Engineer: The target is CRISPR-associated endoribonuclease Cas2 from Cyanophyceae: MRWVVAYDSTCNKRRRKLAMLLEGYGVRVQESVFECELAEGRFVQLQARLKQLIRPEQDALRLWPLSRRNCARIINLGTPVMTPSTNDVVV

The starting nanobody, numbered sequentially along its chain, is: QLQLVESGGGLVQAGGSMRLSCAASGSGDTILKGWHRQAPGKQRELVAAILADRTYYDDSVKGRFTISRDNTKNTVYLQMNSLKVEDTAVYYCARFVRSGRKLSDYWGQGTQVTVSS

A model of the two together, with the target as the first chain:
Amino acid sequence: MRWVVAYDSTCNKRRRKLAMLLEGYGVRVQESVFECELAEGRFVQLQARLKQLIRPEQDALRLWPLSRRNCARIINLGTPVMTPSTNDVVV
Amino acid sequence: QLQLVESGGGLVQAGGSMRLSCAASGSGDTILKGWHRQAPGKQRELVAAILADRTYYDDSVKGRFTISRDNTKNTVYLQMNSLKVEDTAVYYCARFVRSGRKLSDYWGQGTQVTVSS
């Protein structure tokens, strides 16, 4: 099954580690975006390794299948870091 | 922030053709442009997508449908040929964008395509 993996991380070291990990599974198609053709076993392995590497409060990562049933199988790991919630201060 | 508007849907006889358009207003670093469809009582399905310079098609539409884009109009098209009754669905355009530190999905409101025998 073909997957698109996109991520955003504020940490240069983690971004580099994510890219190095994903290069073992697929090809970079643009900045922080990879295309991976994976059998189920390799997909489960990749997903587990990505989960260990990301920081859920600081990183966002999405696995999007390029397949007929894609909407049912979209996987999100992590979320964007909250903006500091003490606010947009209005002056 | 992106707003997507589909157009071009309607009623068509089997074997006919139809072209859908999806105009985007606003900005964002688009990762994936796509067309999806949802028939009554079924899950939404990917029909076609553009990723960078690559195109992808579901096997059920390959050879009959063509996804294309006009970057000057910020518009994505779906040319549908040799239409079959099973192509009847609400068609949605979608864009997946990287906006700052967030991966976001934008969807159109949908346009009905009905293929009659």

Analyst: All structures and outcomes here are computed predictions about the interface, with no experiment behind them.

Engineer: What does p.Ile31His + p.Arg54Asn do, in the binder's CDR1 and CDR2?

Analyst: It is predicted to destabilize the complex greatly, leaving no reliable pose. In the parent, binder Ile31 rests against target Val33, and binder Arg54 forms a salt bridge with target Glu35. Losing either the greasy contact or the charge pair could be responsible.

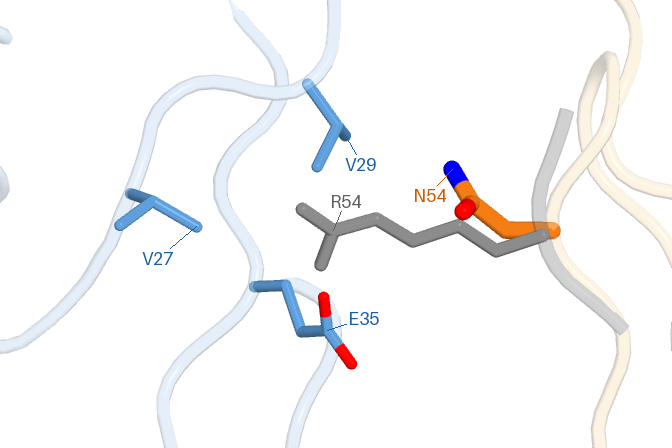
The p.Arg54Asn substitution is overlaid on the parent's pose, with the old side chain gray, the new one orange, and target Val27, Val29 and Glu35 blue. Only one of the repeated predictions is pictured each time, with dashes for its possible hydrogen bonds; the text counts only contacts that most of the models share.

Engineer: And p.Gly100Arg, in CDR3?

Analyst: Strong destabilization is predicted. Binder Gly100 only grazes target Asp8, and although arginine might pair with that acid, the candidate has no dependable pose. The loop may lack room for a long side chain.

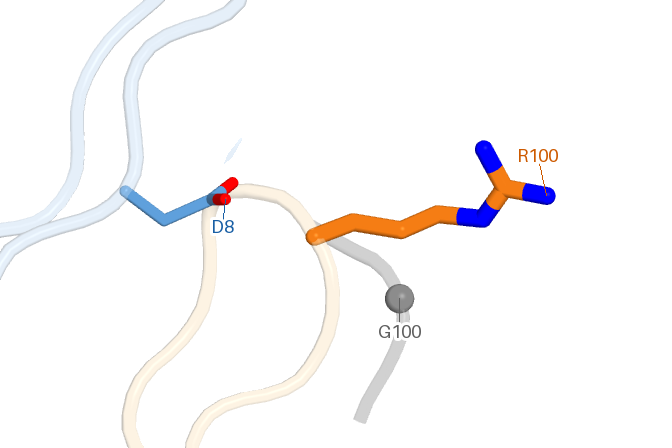
The p.Gly100Arg substitution is laid onto the parent's pose beside target Asp8.

Engineer: What about p.Gly100Arg + p.Ser104Leu, both in CDR3?

Analyst: This too is predicted to destabilize the complex severely, with no trustworthy placement. Binder Ser104 only brushes target Arg62 in the parent. Since Arg100 alone is so damaging, we learn little about the leucine.

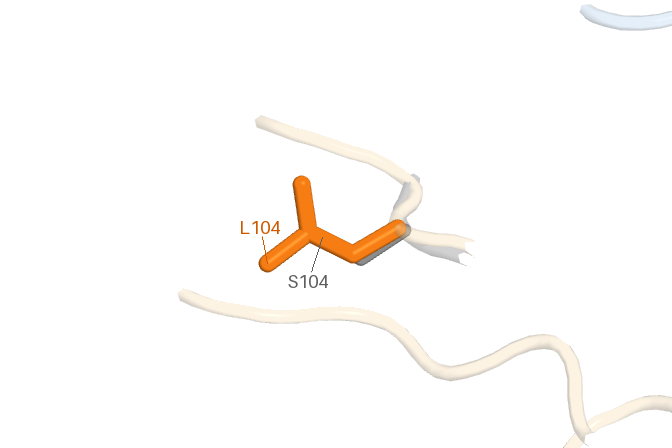
The p.Ser104Leu substitution appears on the parent's pose, with no target residue close enough to draw.

Engineer: How does p.Tyr56Gln + p.Gly100Glu fare, across CDR2 and CDR3?

Analyst: The complex is predicted to be greatly destabilized, and no clear pose emerges. Binder Tyr56 lies against target Arg2, Glu35 and Leu66, hydrogen-bonding to Glu35. Glutamine gives up that ring, while binder Glu100 would put an acid near target Asp8. Either could hurt.

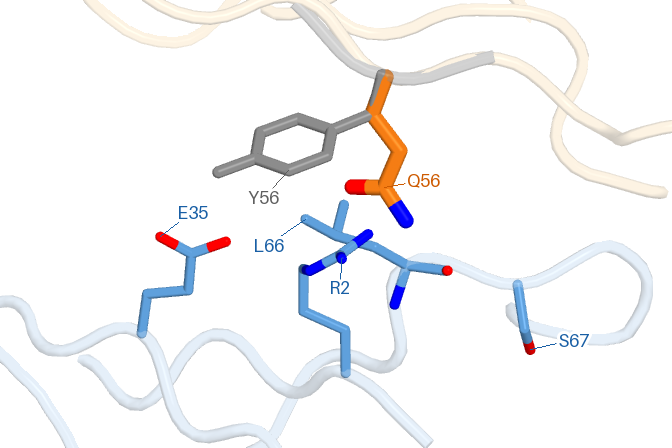
The p.Tyr56Gln substitution is overlaid on the parent's pose near target Arg2, Glu35, Leu66 and Ser67.

Engineer: And p.Thr30Asp + p.Gly100Ser, in CDR1 and CDR3?

Analyst: The pair is predicted to stabilize the complex, so this candidate becomes the parent. Binder residue 30 skims target Gln30 before and after, and Ser100 makes no lasting target contact. The contacts don't explain the gain, and neither substitution can take sole credit.

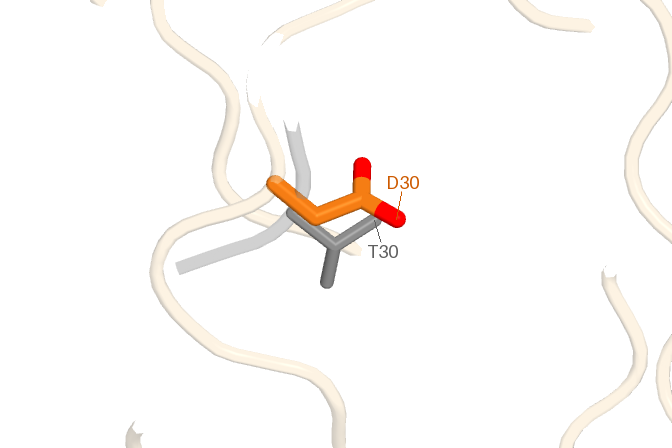
The p.Thr30Asp substitution is shown with no target residue near enough to draw.

Engineer: What comes of p.Ala52Gly + p.Phe96Leu, in CDR2 and CDR3?

Analyst: Together they are predicted to destabilize the complex. Binder residue 52 loses its methyl and its contact with target Val29. Binder Leu96 keeps target Arg62 and Trp64 but no longer reaches Ala6, and binder Leu51 leaves target Glu35. Thinner packing is a plausible cause.

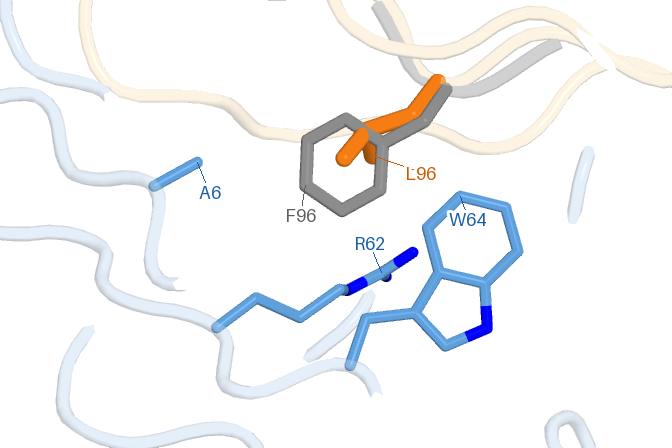
The p.Phe96Leu substitution is shown with target Ala6, Arg62 and Trp64.

Engineer: What about p.Asp105Ile, in CDR3?

Analyst: It is predicted to destabilize the complex. Binder Asp105 forms a salt bridge with target Arg62, whereas isoleucine lies against target Arg62, Trp64 and Ile74. Contacts elsewhere come and go, but hydrophobic packing seems a poor exchange for this charge pair.

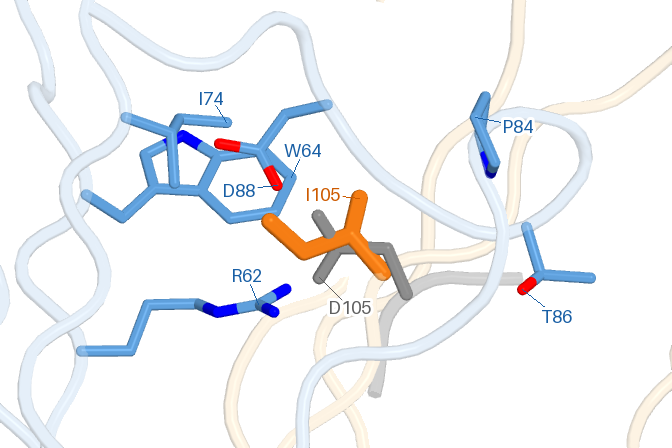
The p.Asp105Ile substitution is shown among target residues including Arg62, Trp64 and Ile74.

Engineer: And p.Leu103Phe, in the same loop?

Analyst: Stabilization is predicted, and Phe103 joins the parent. Leucine touches target Ala60 and Leu61, with a backbone hydrogen bond to Arg62. The ring packs against all three plus target Ala6, Tyr7 and Trp64, though that bond drops out. It probably fills this largely nonpolar patch better. Binder Arg101 also gains contact with target Gln58.

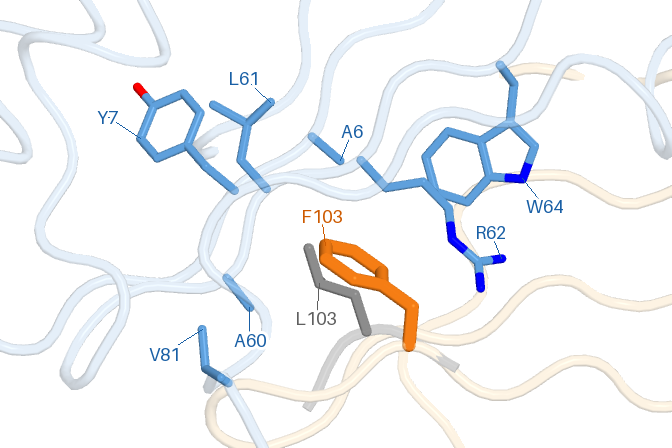
The p.Leu103Phe substitution is shown among target residues including Ala6, Tyr7, Ala60, Leu61, Arg62 and Trp64.

Engineer: How about p.Phe96Ile + p.Phe103Tyr, both in CDR3?

Analyst: They are predicted to destabilize the complex sharply, with no credible pose. In the parent, binder Phe96 sits against target Trp64 and Cys71, and binder Phe103 shares that tryptophan. One ring is removed and the other made more polar, and this candidate cannot separate the effects.

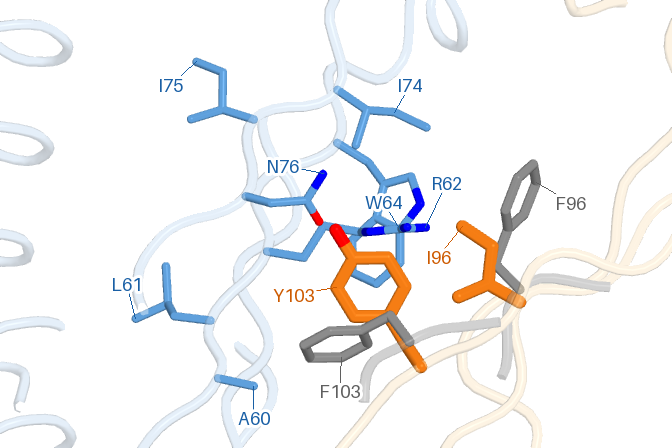
The p.Phe96Ile + p.Phe103Tyr pair is overlaid on the parent's pose near target residues including Arg62, Trp64 and Ile74.

Engineer: What does p.Phe103Tyr do alone?

Analyst: By itself it is predicted to destabilize the complex greatly, again without a reliable pose. The only addition is a hydroxyl, which suggests that the patch around target Ala6, Ala60 and Trp64 offers it no room or no hydrogen-bond partner.

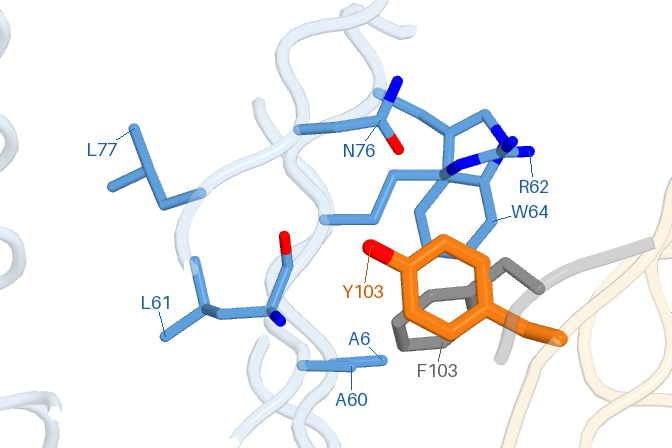
The p.Phe103Tyr substitution is laid onto the parent's pose near target residues including Ala6, Ala60 and Trp64.

Engineer: And p.Lys102Tyr + p.Phe103Leu, neighbors in CDR3?

Analyst: The prediction is a large destabilization, with no convincing placement. Tyrosine cannot keep binder Lys102's salt bridge to target Asp88, and leucine gives up the ring's broad packing. Because the previous parent docks with Leu103 and differs only at 102, the lysine's replacement probably explains the lost pose.

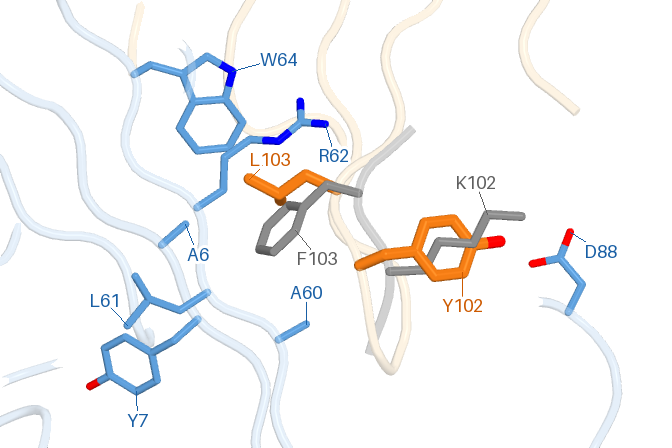
The p.Lys102Tyr + p.Phe103Leu pair is overlaid on the parent's pose near target residues including Ala60, Trp64 and Asp88.

Engineer: What about p.Ser99Arg + p.Arg101Asn, also in CDR3?

Analyst: This candidate is predicted to destabilize the complex heavily. Binder Arg101 hydrogen-bonds through its backbone to target Asp8, bonds to the backbone of Glu57 and leans on Gln58, while binder Ser99 only grazes Asp8. Neither replacement holds a steady contact. Losing the arginine's network may be the cause, though Arg99 could contribute.

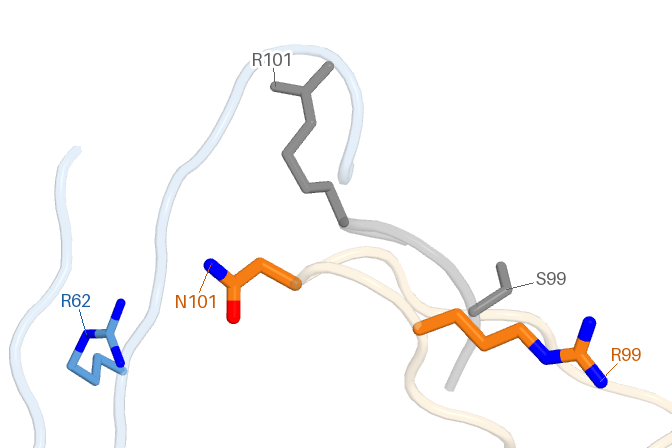
The p.Ser99Arg + p.Arg101Asn pair is shown near target Arg62, with the parent laid onto the new pose.

Engineer: How does p.Asp30Glu + p.Ala52Gly fare, in CDR1 and CDR2?

Analyst: Predicted stability is essentially unchanged, and the parent stays. Either acid at binder position 30 just brushes target Gln30. Binder Gly52 gives up target Val29, and binder Ile31 loses target Ala6, at little apparent cost. That hints that Leu96 is the liability in p.Ala52Gly + p.Phe96Leu, although the backgrounds differ.

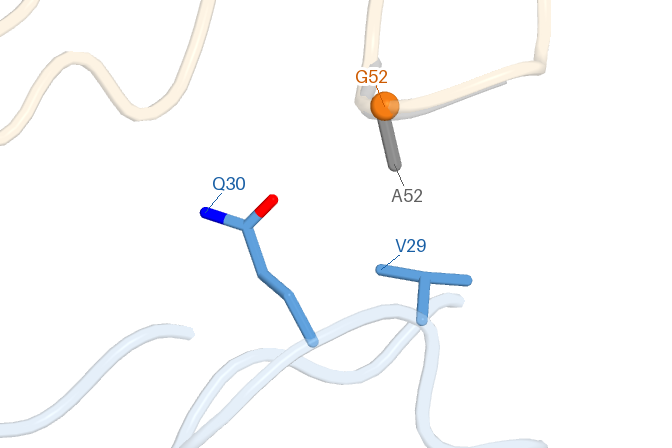
The p.Ala52Gly substitution is shown with target Val29 and Gln30.

Engineer: And p.Ala52Ile + p.Ser99Lys, in CDR2 and CDR3?

Analyst: These are predicted to destabilize the complex. Binder Ile52 meets target Gln30 instead of Val29, and Lys99 finds no steady partner, though binder Arg101 gains packing against target Asp8. Extra bulk at either site may be unwelcome, but the contacts don't settle it.

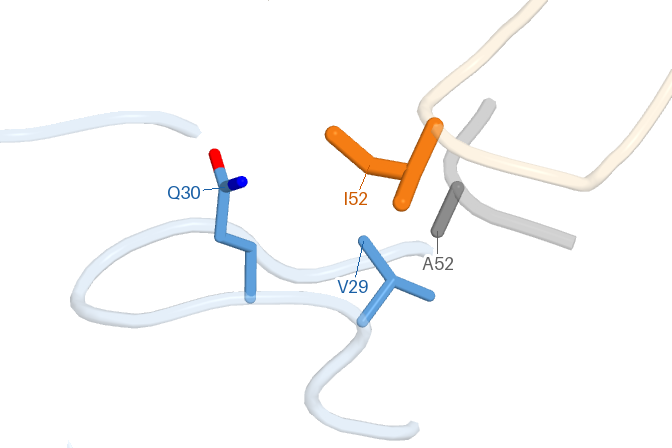
The p.Ala52Ile substitution is shown beside target Val29 and Gln30.

Engineer: What does p.Phe96Leu + p.Phe103Ile do in CDR3?

Analyst: A major destabilization is predicted. Binder Leu96 trades target Cys71 for Arg62, and binder Ile103 loses target Leu61 and Trp64. Among other shifts, binder Ile31 also leaves Trp64, while binder Tyr56 gains target Arg2 and Glu35. The smaller aliphatic side chains seem to cover the tryptophan's surroundings less well than the rings.

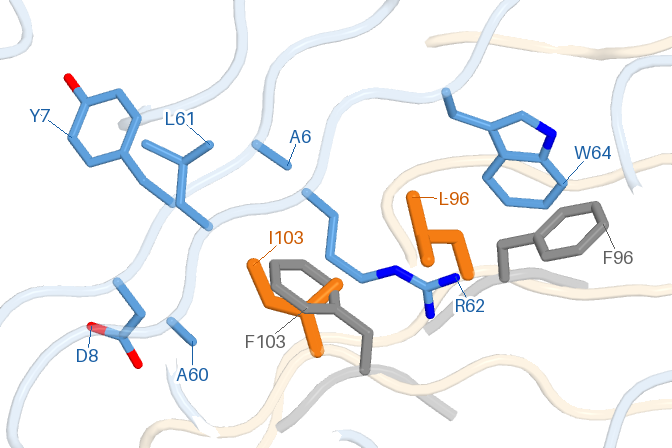
The p.Phe96Leu + p.Phe103Ile pair is shown among target residues including Ala6, Tyr7, Leu61, Arg62 and Trp64.

Engineer: And p.Tyr56Ile, in CDR2?

Analyst: It is predicted to destabilize the complex. Both side chains touch target Leu66, but binder Arg54 now loses target Val29 and sits near the like-charged target Arg2. The tyrosine may help keep its neighbor well placed.

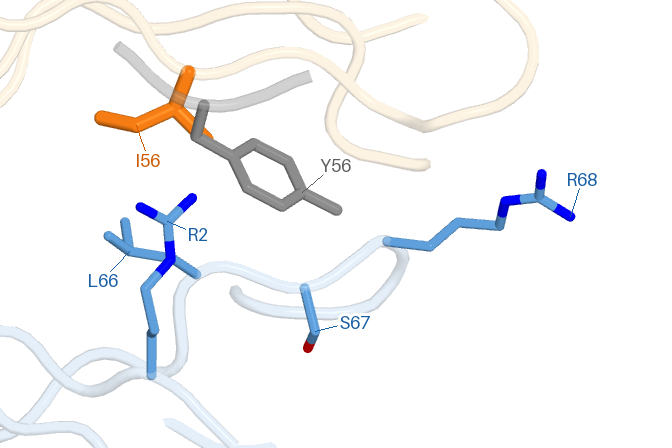
The p.Tyr56Ile substitution is shown with target Arg2, Leu66, Ser67 and Arg68.

Engineer: Which design comes out best overall?

Analyst: The one carrying p.Thr30Asp + p.Gly100Ser + p.Leu103Phe. Its complex is predicted to be far more stable than the starting one, with moderate confidence in the interface. Its sequence is: QLQLVESGGGLVQAGGSMRLSCAASGSGDDILKGWHRQAPGKQRELVAAILADRTYYDDSVKGRFTISRDNTKNTVYLQMNSLKVEDTAVYYCARFVRSSRKFSDYWGQGTQVTVSS

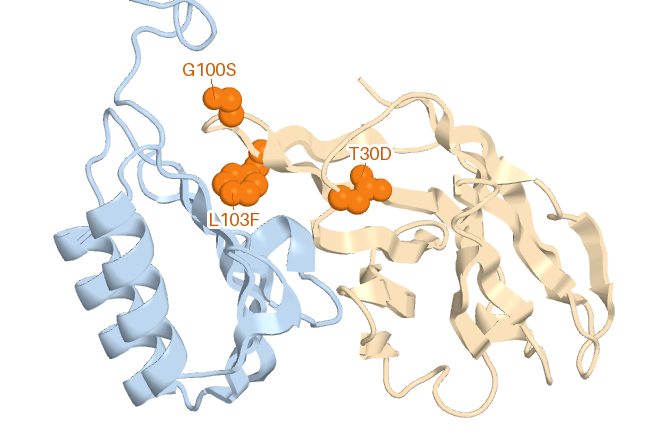
The whole final complex is shown with the target pale blue, the binder pale orange and the side chains that differ from the start as orange spheres.

Engineer: What does this target want from a binder?

Analyst: The predictions favor nonpolar packing around target Ala6, Ala60 and Trp64, supplied by phenylalanine at binder 103 and probably 96, alongside Ile31 and Leu32. Around that core they favor complementary charges: binder Asp105 with target Arg62, binder Lys102 with target Asp88 and, less certainly, binder Arg54 with target Glu35. Tyrosine is preferred at binder 56, and binder Arg98 and Arg101 hydrogen-bond to the target's backbone. Binder Leu46 and Asp58 hold target Arg68 in the model, though neither is varied.

The predictions disfavor tyrosine at binder 102 or 103, isoleucine at 56 or 105, and arginine at 100, where a small residue suits. Bulk at 52 and long basic side chains at 99 are also suspect, but only on the evidence of paired substitutions.